Mutating a nanobody against a TACO1/YebC-like protein

The target is a TACO1/YebC-like N-terminal domain-containing protein from Flavobacteriales.

Target sequence: MGRAFEFRKARKLKRWSTMAKTFTRIGKDIVVAVKEGGPNPESNSRLRAIIQNAKSANMPKENILRAIKNASEKIMIILKKLLLKVMDRME

Starting nanobody, numbered sequentially: QVQLQESGGGSVQAGGSLTLSCAASGYTFSTYAMGWFRQAPGKENEGVAAIMRRQGLTTYADSVKGRFTISRDNAKDTVYLRMNSLKPEDTAIYYCASLRFRGLSSVTIDYWGQGTQVTVSS

Here is the predicted structure of the unmutated complex.
Amino acid sequence: MGRAFEFRKARKLKRWSTMAKTFTRIGKDIVVAVKEGGPNPESNSRLRAIIQNAKSANMPKENILRAIKNASEKIMIILKKLLLKVMDRME
Amino acid sequence: QVQLQESGGGSVQAGGSLTLSCAASGYTFSTYAMGWFRQAPGKENEGVAAIMRRQGLTTYADSVKGRFTISRDNAKDTVYLRMNSLKPEDTAIYYCASLRFRGLSSVTIDYWGQGTQVTVSS
């Protein structure tokens, strides 16, 4: 029964885990950059640098665009929750 | 001394427009998200609109979406609320506020403005 199959399976899982960790870190970096400078790379140099890092890590362009969109949506959800709260004005 | 001073309030007939301004001083305006809140007589304070640290990302209460626009000018340390198609139910005292993100999961209000009255007549 296939030791070669188990070796290939283990290598494949390790590559997926490494890639997933890298893409997760880039996604977190994108959220921070979008929070600080907005989702438009033309006006956000930190975001531009992270996009170059993502390209160098072979993150597909569609994944990069989706991560920026998801970061924006997450931020807007947090703000919307604040708007929906009943809040006493502080003195 | 942190100060948020609203201006631009007043009386207008239904269907009219007003633009509110909020001038900030005494802190680093560009590091804060900003919000507009309002309180009508006999009602609790409610959120109207919010904008992140720079022009771009905004959100609105459902009751004002499509009619109100929040914007900011970090060179002037000022946040704006353009209000179009005003309705009597928009009558309230409007307050600006400075919003601090607590990590990536929540936001709190650090500073409040003094308020400006908006009155919309039928």

Nothing here is measured: every structure and every effect on binding is a computed prediction.

Does Leu57→Ile + Leu99→Trp make a better binder, when Leu57 in CDR2 rests against the target's Pro39, Ser72 and Ile75, and Leu99 in CDR3 against its Leu82? No, it is predicted to be worse. Ile57 trades Pro39 for Met76, while Trp99 still meets only Leu82. The earlier branching of isoleucine or the bulk of tryptophan may fit poorly. The starting sequence remains the working design.

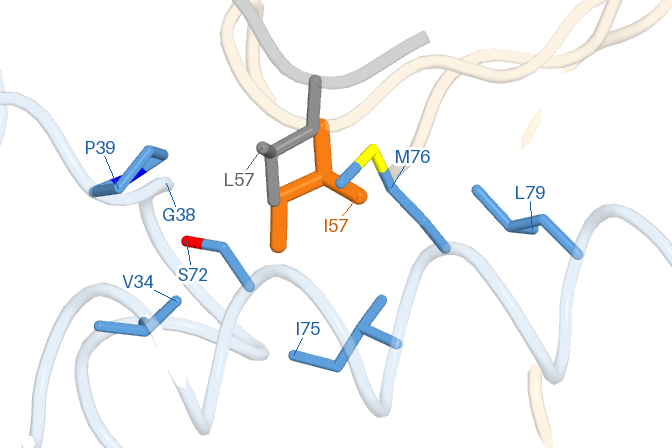
Leu57→Ile near target Pro39, Ser72, Ile75 and Met76, with the old side chain gray, the new one orange and target residues blue. These views use one predicted model apiece and draw its polar contacts as dashes; the discussion ignores those that don't recur across predictions.

Binder Arg53 in CDR2 touches target Glu36 and lies near the like-charged Lys35, while Ser106 in CDR3 has no lasting contact. Would Arg53→Leu + Ser106→Pro lose grip? Yes, the modelled grip loosens. Neither new residue holds the target steadily, although binder Gln55 gains a hydrogen bond to Lys35's backbone. Losing the positive charge beside Glu36 may hurt, or proline may constrain the loop.

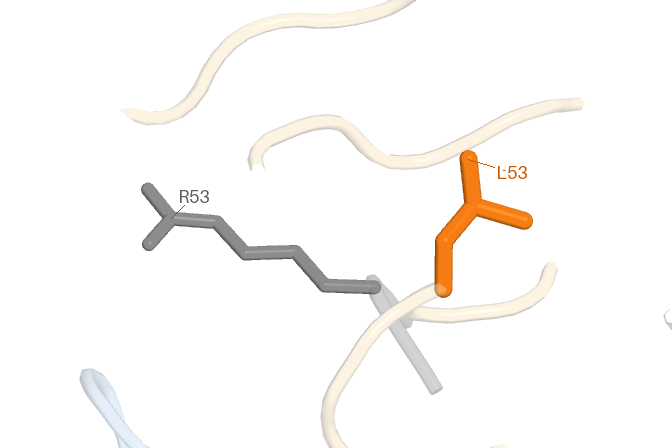
Arg53→Leu, with the old binder laid onto the new pose and no target residue close enough to draw.

Does Leu99→Val + Val107→Leu strengthen the hold, given that both CDR3 residues touch target Leu82 and Val107 also touches Ile78? No, predicted binding stays roughly level. Val99 keeps Leu82, and Leu107 adds target Leu79 as binder Phe101 loses it. This nonpolar patch seems to tolerate a modest reshuffling of aliphatic side chains.

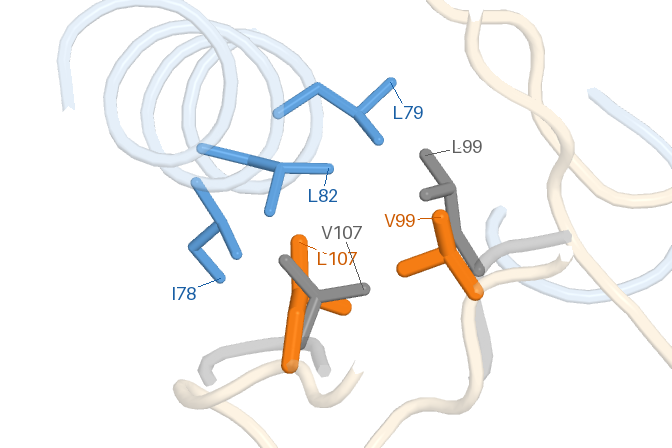
Leu99→Val + Val107→Leu beside target Ile78, Leu79 and Leu82.

Binder Arg53 borders target Glu36, and Leu104 in CDR3 only grazes target Val31, Lys35, Lys74 and Ile78. Could Arg53→Lys + Leu104→Phe cost some grip? No, the computed grip is about as before. Lys53 forms a salt bridge with Glu36, and Phe104 reaches target Val32. These contacts bring no net gain, perhaps because lysine merely preserves an existing charge.

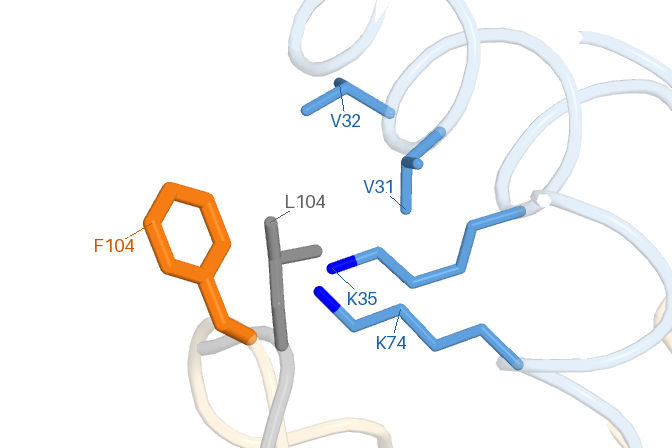
Leu104→Phe near target Val31, Val32, Lys35 and Lys74.

Is the Phe101→Tyr + Gly103→Gln variant a stronger binder? In CDR3, Phe101 lies against target Lys35, Ile78 and Leu79, and Gly103's backbone hydrogen-bonds to Lys35. The prediction is a far weaker binder, with no reliable placement on the target. A hydroxyl may be unwelcome among nonpolar residues, or the loop may need glycine's flexibility.

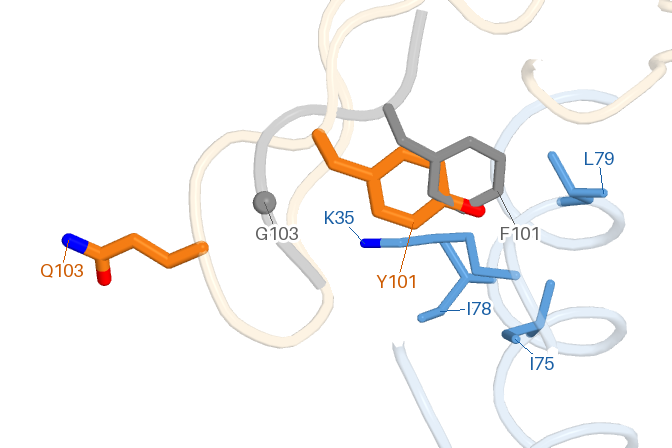
Phe101→Tyr + Gly103→Gln with target Lys35, Ile75, Ile78 and Leu79.

Ala50 in CDR2 sits against target Leu79, and Ser105 in CDR3 brushes target Ile78. Does Ala50→Lys + Ser105→Gly make a better binder? No, a much worse one is predicted, and no trustworthy complex emerges. A long, charged side chain probably suits the spot beside Leu79 badly, though glycine could also loosen CDR3.

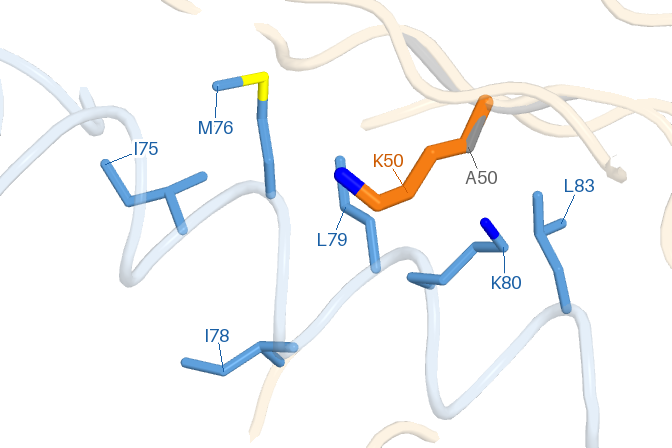
Ala50→Lys laid onto the earlier design's pose, near target Ile75, Leu79 and Leu83.

Thr59 in CDR2 contacts target Leu79 and Leu83, while binder Leu104 only skims the surface. Would Thr59→Ser + Leu104→Glu lose grip? No, the grip is expected to tighten. Ser59 keeps only Leu79, Glu104's backbone hydrogen-bonds to target Lys35, and binder Ser105 settles against Ile78. Glutamate may suit the nearby target lysines, and serine may ease crowding, but their effects cannot be separated. This variant becomes the working design.

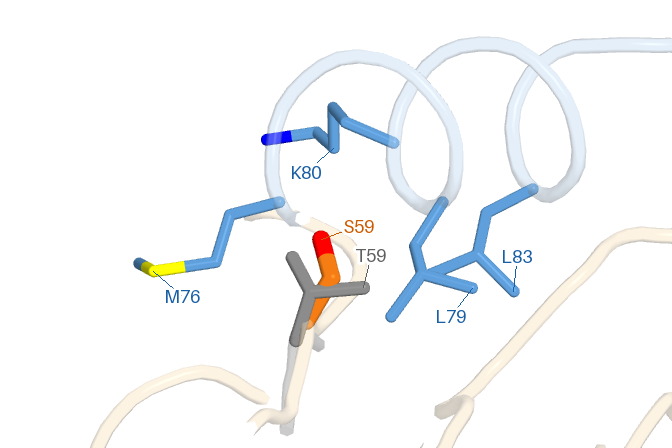
Thr59→Ser beside target Met76, Leu79, Lys80 and Leu83.

Binder Leu57 now touches target Met76 as well as Pro39, Ser72 and Ile75, and Ser59 touches Leu79. Does Leu57→Phe + Ser59→Leu strengthen the hold? No, predicted binding falls sharply. Phe57 leaves Ser72 for Val34 and Gly38, and Leu59 adds Met76, Lys80 and Leu83, but framework Asp62 loses its salt bridge to target Lys80. The extra bulk may push the partners out of register.

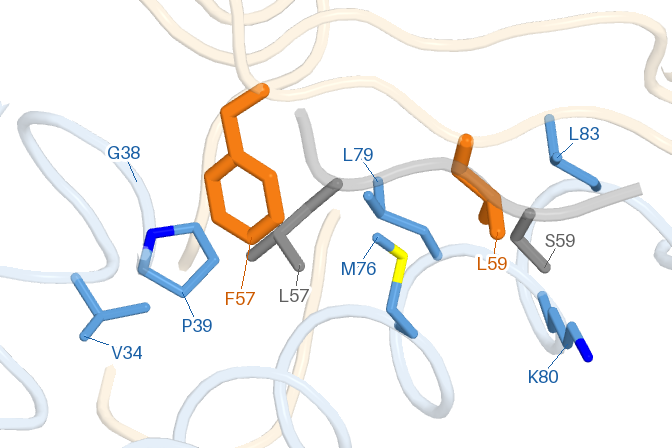
Leu57→Phe + Ser59→Leu among target Val34, Pro39, Met76, Leu79, Lys80 and Leu83.

Could Ala50→Val + Leu57→Tyr cost some grip, with binder Ala50 against target Leu79 and Leu57 between Pro39 and the helix carrying Ile75? Yes, the modelled grip loosens greatly. Val50 adds target Leu83 and Tyr57 hydrogen-bonds to Ser72, yet the salt bridge from binder Asp62 disappears again. The new contacts may come at the expense of the overall fit.

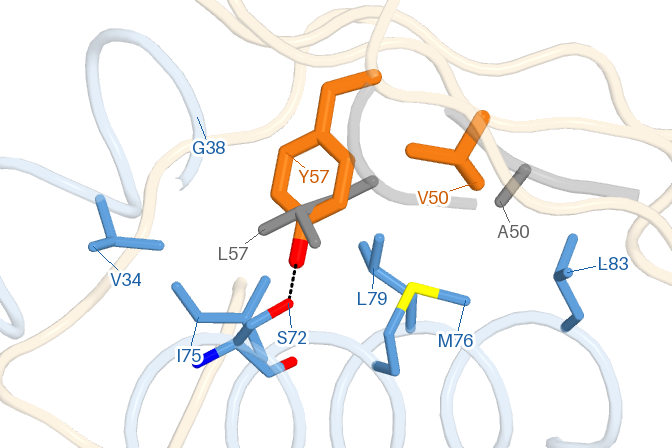
Ala50→Val + Leu57→Tyr near target Ser72, Ile75, Met76, Leu79 and Leu83.

Binder Ala50 and Phe101 both touch target Leu79, and Phe101 also covers Ile78. Is Ala50→Gly + Phe101→Leu a stronger binder? No, it is predicted to be weaker. Gly50 scarcely reaches the target, Leu101 moves from Leu79 to Leu82, and framework Gly47 loses its backbone hydrogen bond with target Leu83. Trimming both side chains probably leaves Leu79 poorly covered.

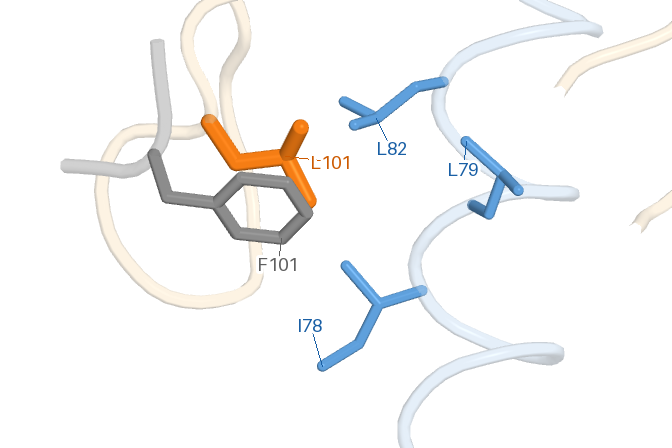
Phe101→Leu beside target Ile78, Leu79 and Leu82.

Does Leu57→Trp + Ser105→Asn make a better binder, when Leu57 meets target Pro39, Ser72, Ile75 and Met76, and Ser105 meets Ile78? No, it computes as worse. Trp57 exchanges Ser72 for Val34 and Gly38, Asn105 hydrogen-bonds to target Lys74, and binder Ala50 loses Leu79. A large ring at 57 may again displace neighboring contacts.

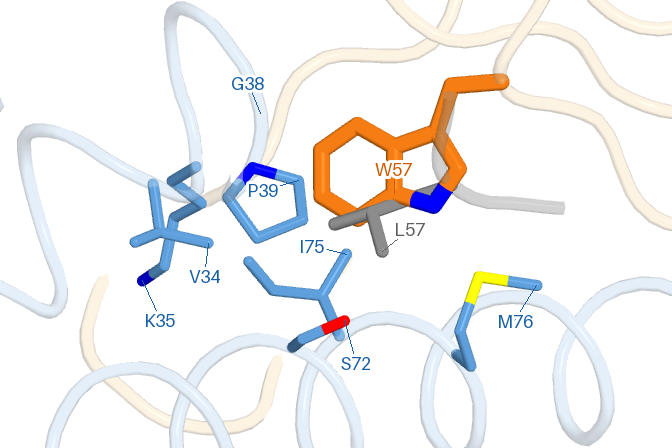
Leu57→Trp among target Val34, Gly38, Pro39, Ser72, Ile75 and Met76.

In CDR3, Val107 rests on target Leu82 and Ile109 on target Met87. Would Val107→Pro + Ile109→His lose grip? Yes, a severe loss is predicted, with no dependable binding arrangement. Proline may distort the loop, and the more polar histidine may be a poor partner for methionine.

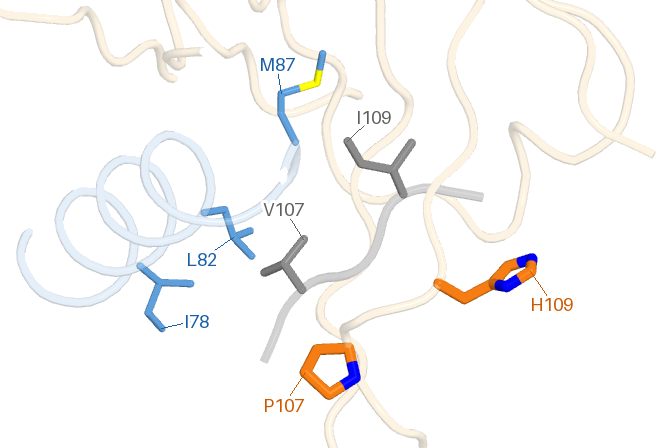
Val107→Pro + Ile109→His with target Ile78, Leu82 and Met87.

Does Ala50→Val + Leu57→Ile strengthen the hold, starting from binder Ala50 on target Leu79 and Leu57 on Pro39, Ser72, Ile75 and Met76? No, predicted binding becomes far weaker. Val50 reaches Leu83, Ile57 loses Met76, and binder Gly47's backbone bond to Leu83 breaks. Both variants containing Val50 fare very badly, suggesting little spare room there, although both also replace Leu57.

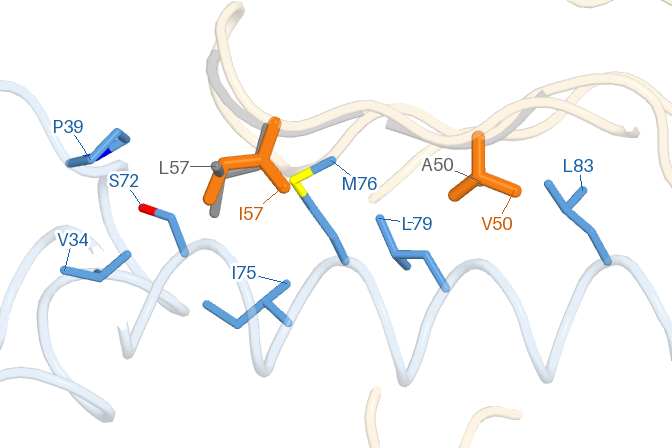
Ala50→Val + Leu57→Ile near target Pro39, Ile75, Met76, Leu79 and Leu83.

Binder Ala50 touches target Leu79, while Arg53 now makes only glancing contact with target Lys35 and Glu36. Could Ala50→Met + Arg53→Tyr cost some grip? Yes, the expected loss is large, and no convincing complex forms. Methionine may overfill the space at 50, and tyrosine removes the positive charge near Glu36.

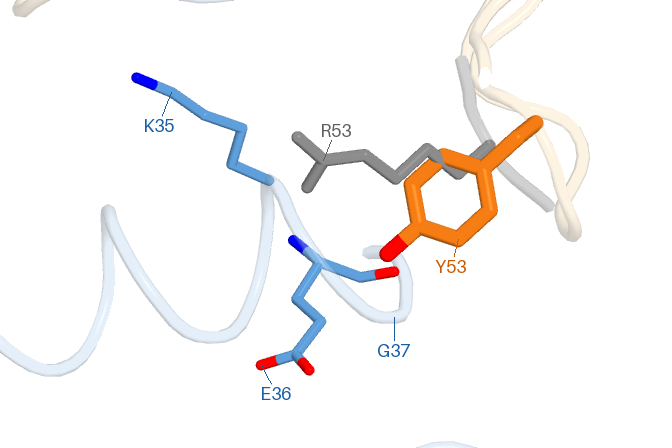
Arg53→Tyr laid onto the earlier design's pose, near target Lys35, Glu36 and Gly37.

In CDR2, Met52 lies against target Lys35, Ile75 and Leu79, and Thr58 hardly reaches target Met76 and Leu79. Is Met52→Ile + Thr58→Trp a stronger binder? Yes, it is predicted to be stronger. Ile52 touches target Gly37 instead, and Trp58 stays marginal. Binder Ser59 gains contact with Lys80 and a hydrogen bond to Met76's backbone, but it also does so in the weaker Ala50→Gly + Phe101→Leu variant. The contacts therefore leave the gain unexplained, though CDR2 may sit more favorably. This becomes the working design.

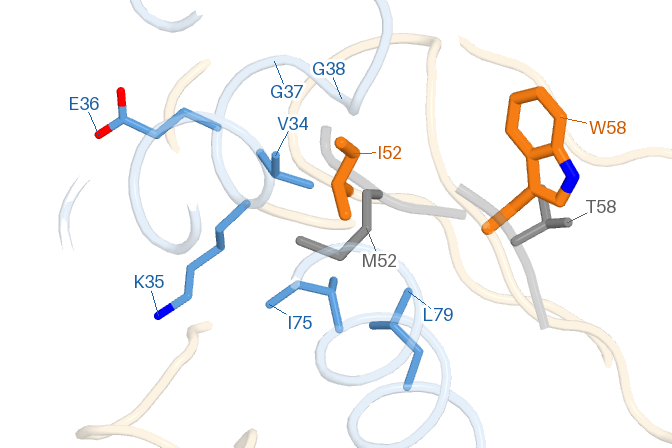
Met52→Ile + Thr58→Trp near target Lys35, Gly37, Ile75 and Leu79.

Does Ile52→Leu + Leu57→Thr make a better binder, with Ile52 against target Gly37 and Leu57 against Pro39, Ser72, Ile75 and Met76? No, it is predicted to be far worse, with no credible docked structure. Threonine may be too short and polar to fill leucine's place, or Leu52 may fit the target loop badly.

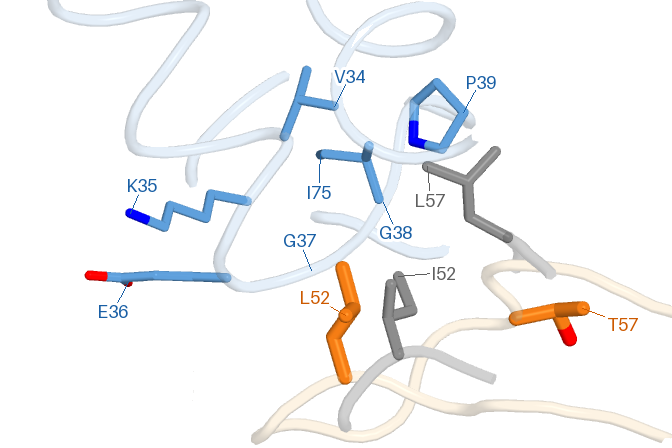
Ile52→Leu + Leu57→Thr with target Val34, Gly37, Pro39 and Ile75.

The best design carries Met52→Ile + Thr58→Trp + Thr59→Ser + Leu104→Glu. It is predicted to bind far better than the start, with moderate confidence in its interface.

Its sequence: QVQLQESGGGSVQAGGSLTLSCAASGYTFSTYAMGWFRQAPGKENEGVAAIIRRQGLWSYADSVKGRFTISRDNAKDTVYLRMNSLKPEDTAIYYCASLRFRGESSVTIDYWGQGTQVTVSS

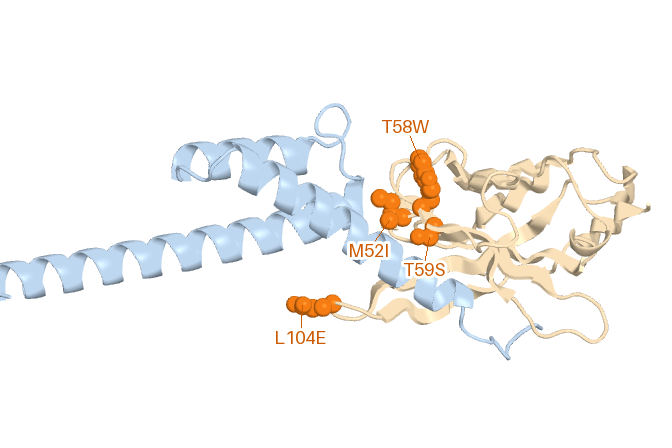
The whole final complex, with the target pale blue, the binder pale orange and the changed side chains as orange spheres.

The predictions favor close nonpolar cover of the target's Ile75, Ile78, Leu79, Leu82 and Met87. Binder Phe101 spans the first three, aliphatic residues at 99 and 107 meet Leu82, and Ile109 meets Met87, supported by framework Phe37 and Trp112. Alanine is favored at binder position 50 and leucine at 57, since every variant replacing either fares worse, though always alongside a second mutation.

Around this core, the predictions favor a positive residue at binder position 53 facing target Glu36, Asp62 paired with target Lys80, and Gly47's backbone bonded to target Leu83. Ser59 with Glu104, and Ile52 with Trp58, help as pairs. The changes to avoid are bulk or charge at 50, aromatic rings at 57, proline at 106 or 107, and replacing Phe101 and Gly103 together. Extra contacts alone do not bring better predicted binding, particularly when existing polar links are lost.